Designing an antibody Fv against a GreA/GreB domain protein

The target is a transcription elongation factor GreA/GreB C-terminal domain-containing protein from Burkholderiales.

Target sequence: MNKQASLDRVFSELDHARLFKLSDAHVAPDGSLPPLFDLLDEGGVIPPRQIPPDVVTMHSRVLVTDEQGEQREITLCYPHEADLAAGKYSVLSPIGTALLGMRARSSTQYRTPNGKTVLLRIDAIRFQPEAWGNYLL

Starting heavy and light chains, each numbered sequentially: VH: EVQLVQSGAEVKKPGSSVKVSCKASGGNIRYDGTSWVRQAPGQGLEWMGGIFLLLGTINYAQKFQGRVTITADESTSTAYMELSSLRSEDTAVYYCARFDFDSRTYFIWGQGTLVTVSS VL: NFMLTQPHSVSESPGKTVTISCTRSSGSIEDNAVYWYQQRPGSAPTTVIYRDDKRPSGVPDRFSGSIDSSSNSASLTISGLKTEDEADYYCQSLEGPPTILVFGGGTKLTVL

Backbone model:
């Protein structure tokens, strides 16, 4: 048993189904699928009514801390809803892909286009639709 | 642990307004949803509306649209419900309920505020 | 909007089991969480079931909730009835966005 439990991702059945469809619709010019596709294929899937409130789901609002110690709130969203000024990041973006399915009190990372690795700590989930009882968001 | 304390009972005349407060001793009003629910004597629970500051939303039940105003003050951790153009059928106990998204994921209820509307 | 319909009253003897139904008029019962509240006379409601079938800390395990998609209903089941269970019981669900909460009409439980 190793200490990589934070690498195991968990998805709601609804998010999983929708995001596979989204990934298929965003094939790169070279025919490759978005990085999110492999994560969806490898992670655990559970019904929305059973998803723990500490799992980052679609439309969750999370508190993260970067390498400089700066905290901010990030909302995961679909690409057409993105608004970086409001902290709304597409799930297909590197940071969005890094957060989906992760747990509060874990860490993740992503690479910028210029190859830099950015580390994030997930401090809290401030809002999760499923925890409020909305299983369709 | 969150505890909710509502303002005291009020007696009002028809046509006037009432503003009931709901102060929390814990949690964070920005991240918790607050609902207002009333109960007339001998009757059931009736949702009036709710506020979710994090989401930037205020929603009202259709029956109360135009008469109810729900607000919140983050600095005092207090939510308010104001009901205008009072009628005798508005005599009820008014409850606030707070939904804690981080830990409980269900409503905690205030003690209730009796509002009596009589001439 | 949708409605949640509950029986007006139910009664049962101590030690027995009672089930209170909550039927949703439109939309699927399984698409949004169902909550159950207990209200004793003169008291504020308290949550006894959340997210369909979960119990808050301190609620006895003889309280259980369930969903039946075929009848589009939720149920609160109280086993091993005690006289202290005599109360009004309300189901509640939601729809949205925009988020709208709806309460059932309430069920008066009498323990004879």

All structures and effects on binding described here are computed predictions, not laboratory measurements.

1. In this model, heavy S103P appears to leave the antibody far worse at binding the target. Heavy Ser103, in CDR-H3, makes no consistent target contact, yet the proline variant cannot be placed reliably. Proline restricts the backbone and may distort this particular loop sequence, but the contacts offer no explanation. The starting design remains the baseline.

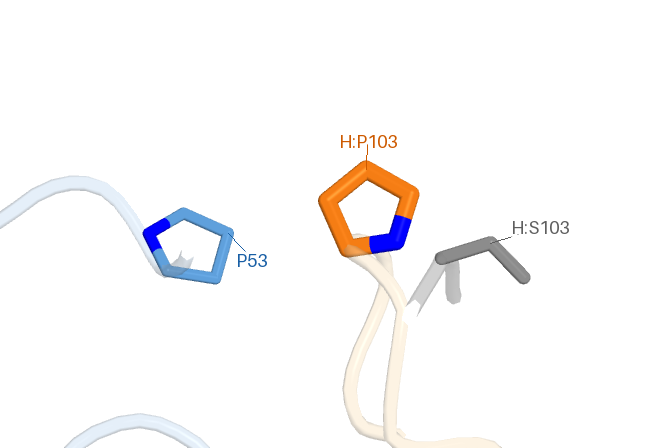
Heavy S103P overlaid on the earlier pose near target Pro53, with the old side chain gray, the new one orange and the target blue. Throughout, dashed lines are the polar contacts of just the one model drawn; only those that persist from model to model count as bonds in the text.

2. Light E30D improves predicted binding. In CDR-L1, light Glu30 has a backbone hydrogen bond with target Arg49, whereas aspartate forms a salt bridge with it. Both are acidic, so the shorter side chain probably positions the charge better. Light Arg51 also gains packing against target Glu130. This design becomes the baseline.

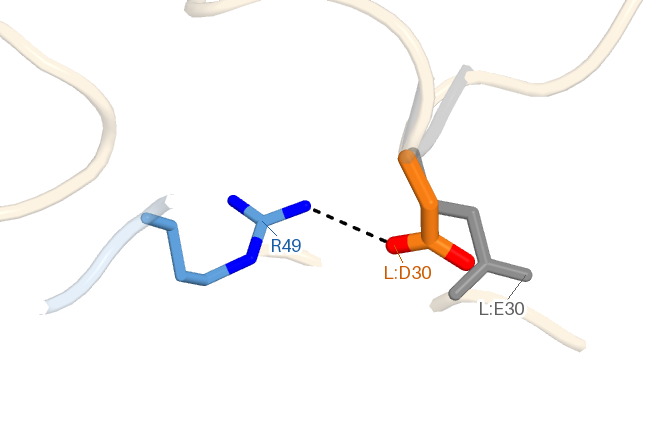
Light E30D beside target Arg49.

3. After light D30G, modelled binding deteriorates sharply. The salt bridge disappears, glycine only grazes target Arg49 and Tyr135, and light Arg51 loses its packing on target Glu130. This supports the inference that a well-placed carboxylate matters here. The baseline keeps light Asp30.

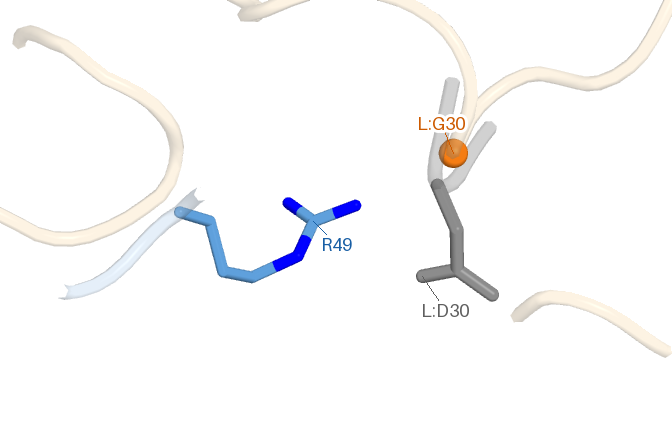
Light D30G beside target Arg49.

4. With heavy F52I + heavy F101A + light Y35T, predicted affinity is roughly maintained. Heavy position 52, in CDR-H2, shifts its packing from target Phe127 to Trp132. Heavy Phe101, in CDR-H3, lies against target Phe127, Ala131 and Trp132, of which alanine retains only Trp132. Light position 35, in CDR-L1, gives up marginal contacts, while light Arg51 loses target Glu130 and light Ile67 loses target Arg49. The three aromatic rings seem dispensable in this combination, although individual effects could offset one another. The baseline is unchanged.

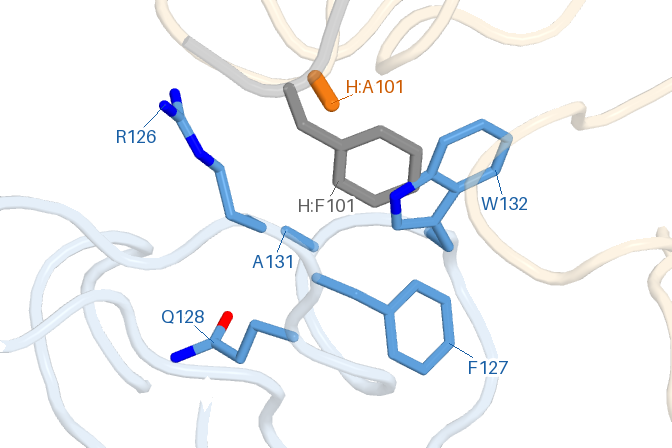
Heavy F101A near target Phe127, Ala131 and Trp132.

5. For heavy L54V + heavy F101L + light D52I, the computed verdict is strongly detrimental. In the baseline, heavy Leu54 of CDR-H2 rests against target Arg61 and Arg126, and heavy Phe101 meets the patch around target Trp132. Light Asp52 of CDR-L2 forms a salt bridge with target Arg49 and a hydrogen bond with target Tyr135. The variant has no dependable binding geometry. Isoleucine cannot replace those polar bonds, making it a plausible cause, but this design does not separate the substitutions. None is kept.

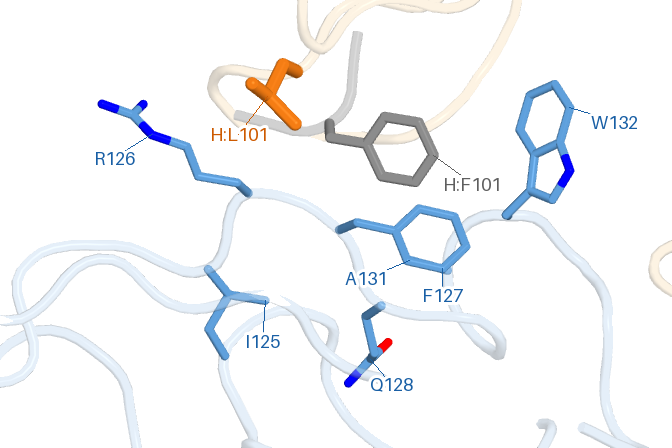
Heavy F101L overlaid on the earlier pose near target Phe127, Ala131 and Trp132.

6. Under light L94N, predicted binding is improved. Light Leu94, in CDR-L3, packs against target Gly133, while asparagine hydrogen-bonds to the backbone of target Trp132. An amide probably suits this stretch of backbone better than a hydrocarbon does. Light Pro98 replaces light Thr99 against target Trp132. The gain comes despite losing heavy Leu54's backbone hydrogen bond to target Arg61 and light Ile67's packing on target Arg49. The baseline now carries light E30D + light L94N.

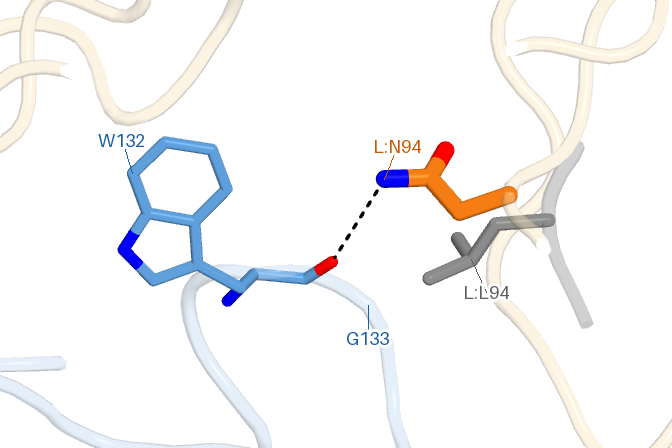
Light L94N beside target Trp132 and Gly133.

7. In the model, heavy T105S appears to leave the antibody no better or worse at binding. Heavy Thr105, in CDR-H3, rests on target Pro53, whereas serine only brushes target Ala131. Heavy Leu54 regains its hydrogen bond to target Arg61. Threonine's methyl group may contribute little, or its loss may be offset. The baseline retains threonine.

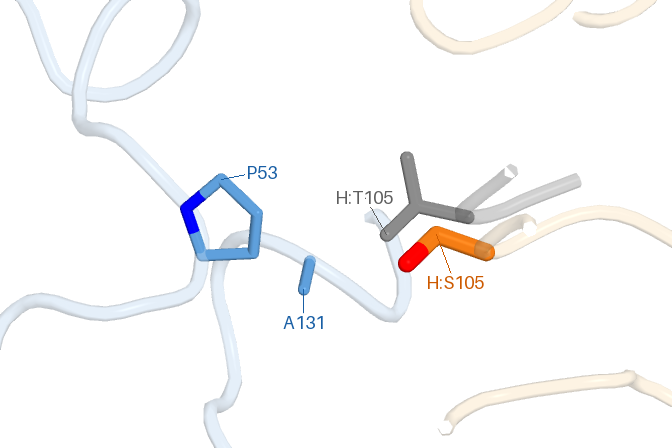
Heavy T105S near target Pro53 and Ala131.

8. Heavy F52Y impairs predicted binding. Heavy Phe52 contacts target Phe127 and Trp132, but tyrosine keeps only Trp132. Heavy Thr105 also loses target Pro53, and light Lys54 loses its hydrogen bond to the backbone of target Arg49. New backbone hydrogen bonds, from heavy Leu54 to target Arg61 and light Gly96 to target Asn134, evidently do not compensate. The added hydroxyl may fit poorly against this nonpolar patch. Phenylalanine stays.

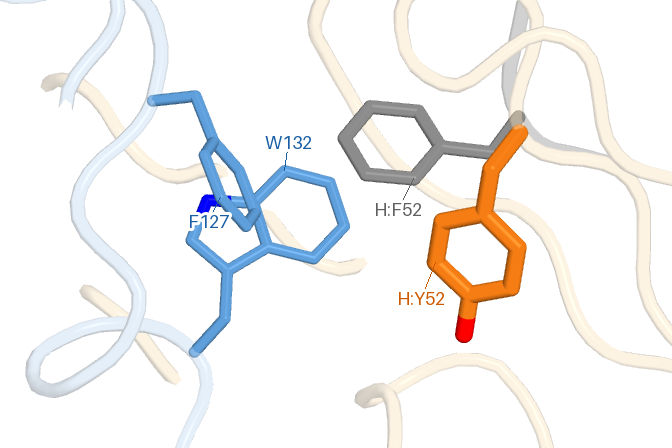
Heavy F52Y beside target Phe127 and Trp132.

9. After light D52Q, computed binding deteriorates severely. Light Asp52 links target Arg49 and Tyr135, and with glutamine the model finds no convincing complex. Glutamine can form hydrogen bonds but is longer and uncharged. Together with design 5, this suggests that the site needs a short acidic side chain. The baseline stands.

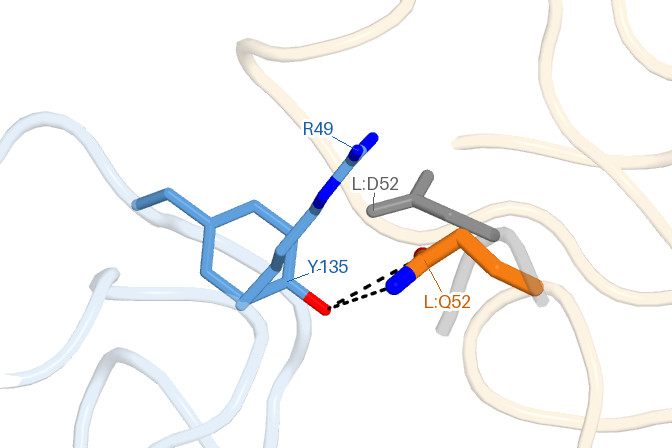
Light D52Q with target Arg49 and Tyr135.

10. With heavy Y31E + heavy F101P + light R51Y, expected affinity decreases greatly. In the baseline, heavy Tyr31 of CDR-H1 leans on target Arg126, and heavy Phe101 spans target Ile125, Arg126, Phe127, Ala131 and Trp132. Light Arg51 of CDR-L2 hydrogen-bonds to the target backbone at Pro48, Arg49, Ile51 and Glu130. The variant's placement is too uncertain to show new contacts. Lost packing, a constrained loop or broken hydrogen bonds could each contribute. All three substitutions are discarded.

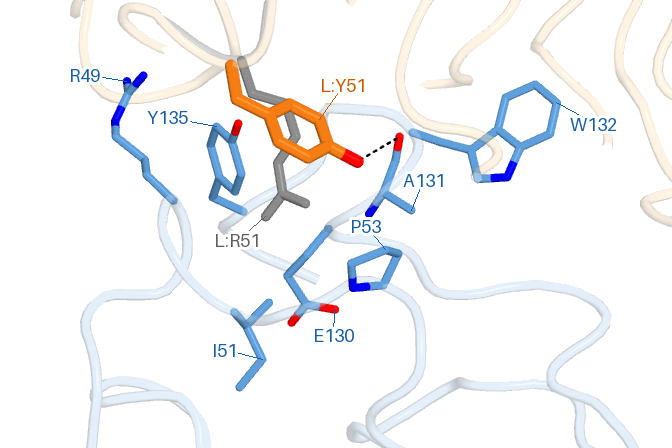
Light R51Y with target Arg49, Ile51, Glu130 and their neighbours.

11. For light A33I, the predicted effect is strongly detrimental. Light Ala33, in CDR-L1, sits against target Gly133 and Tyr135 and shares a backbone-to-backbone hydrogen bond with that glycine. No reliable arrangement emerges with isoleucine, whose branched side chain probably prevents such a close approach. Alanine is retained.

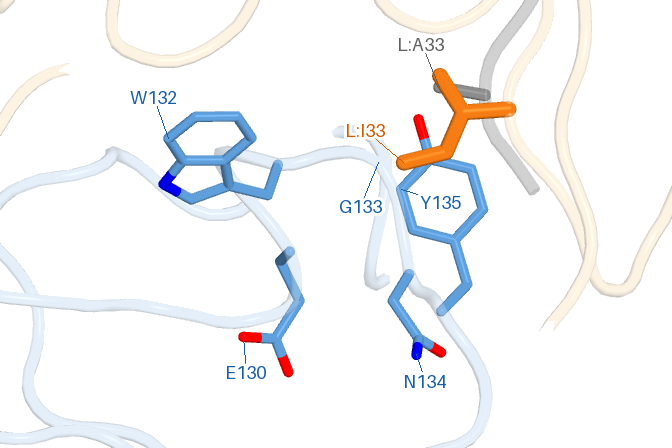
Light A33I overlaid on the earlier pose near target Gly133 and Tyr135.

12. Under heavy L54I + heavy F99L + light A33H, modelled binding is greatly impaired. In the baseline, heavy Leu54 contacts target Arg61, Arg126 and Phe127, heavy Phe99 of CDR-H3 meets target Trp132, and light Ala33 lies against target Gly133. The variant cannot be positioned with confidence. Crowding by histidine would agree with design 11, although the heavy substitutions may also matter. The baseline is unchanged.

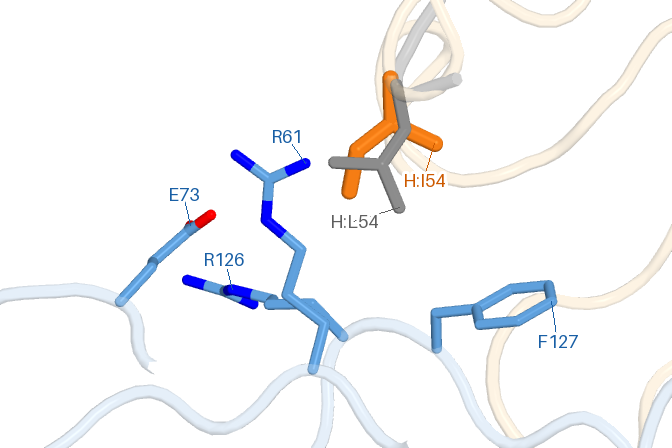
Heavy L54I overlaid on the earlier pose near target Arg61, Arg126 and Phe127.

13. In this model, heavy Y31F appears to leave the antibody worse at binding. Both rings pack against target Arg126, and heavy Leu54 regains its hydrogen bond to target Arg61, so the contacts do not explain the decline. Heavy Tyr31 hydrogen-bonds to target Glu73 in the starting design, hinting at a role for its hydroxyl, but that bond is not seen in the current baseline. Tyrosine stays.

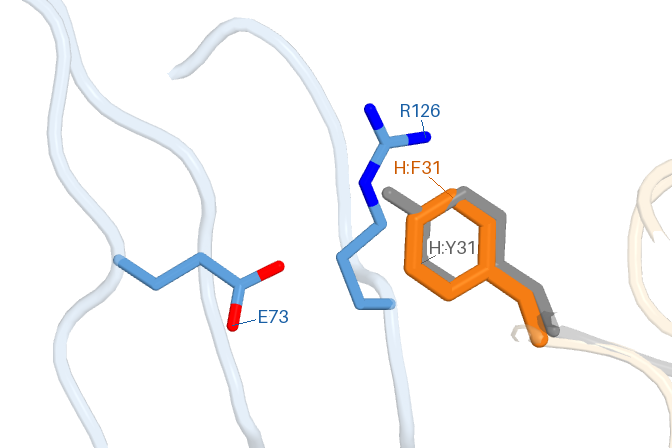
Heavy Y31F near target Glu73 and Arg126.

14. Heavy F101N + heavy S103P + light P97L improves predicted binding. Heavy Asn101 trades phenylalanine's broad packing for a hydrogen bond and packing with target Trp132. Neither heavy position 103 nor light position 97, in CDR-L3, has a consistent target contact before or after. Light Gly96 gains a backbone hydrogen bond to target Asn134. Light Arg51 gains packing on target Ala131 but loses its hydrogen bonds to target Pro48, Ile51 and Glu130. No single substitution can be credited, and the contrast with design 1 suggests that heavy Pro103's effect depends on the surrounding sequence. All three enter the baseline.

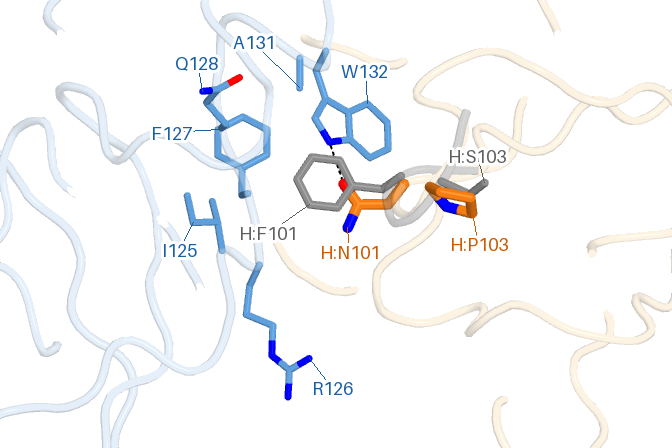
Heavy F101N + heavy S103P near target Phe127, Ala131 and Trp132.

The best design is design 14, which carries heavy F101N + heavy S103P + light E30D + light L94N + light P97L. It is predicted to bind far better than the starting design, and its interface is modelled with confidence.

Final sequences: VH: EVQLVQSGAEVKKPGSSVKVSCKASGGNIRYDGTSWVRQAPGQGLEWMGGIFLLLGTINYAQKFQGRVTITADESTSTAYMELSSLRSEDTAVYYCARFDNDPRTYFIWGQGTLVTVSS VL: NFMLTQPHSVSESPGKTVTISCTRSSGSIDDNAVYWYQQRPGSAPTTVIYRDDKRPSGVPDRFSGSIDSSSNSASLTISGLKTEDEADYYCQSNEGLPTILVFGGGTKLTVL

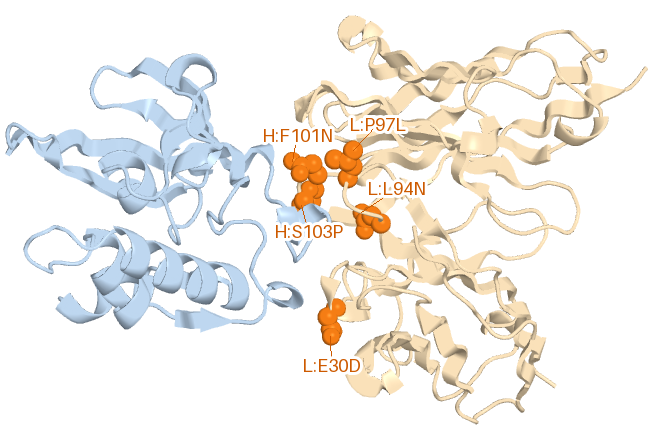
The final complex, with the target pale blue, the antibody pale orange and the side chains that differ from the start as orange spheres.

Around target Arg49 and Tyr135, the predictions favor short acidic side chains at light positions 30 and 52. They also favor a small residue at light position 33, where the backbone meets target Gly133. Asparagine is preferred to leucine at light position 94, although its hydrogen bond to target Trp132 is not evident in the final complex.

The target's Phe127 and Trp132 patch is covered by nonpolar side chains: heavy Phe52, Leu55 and Phe99, and light Pro98. Beside it, heavy Tyr31 and Leu54 rest on target Arg126. Heavy position 101 need not be aromatic, but asparagine there is supported only alongside heavy Pro103 and light Leu97.

The predictions argue against removing the charge of light Asp30 or Asp52, putting bulk at light position 33, adding a hydroxyl to heavy Phe52, removing one from heavy Tyr31, or introducing heavy Pro103 on its own.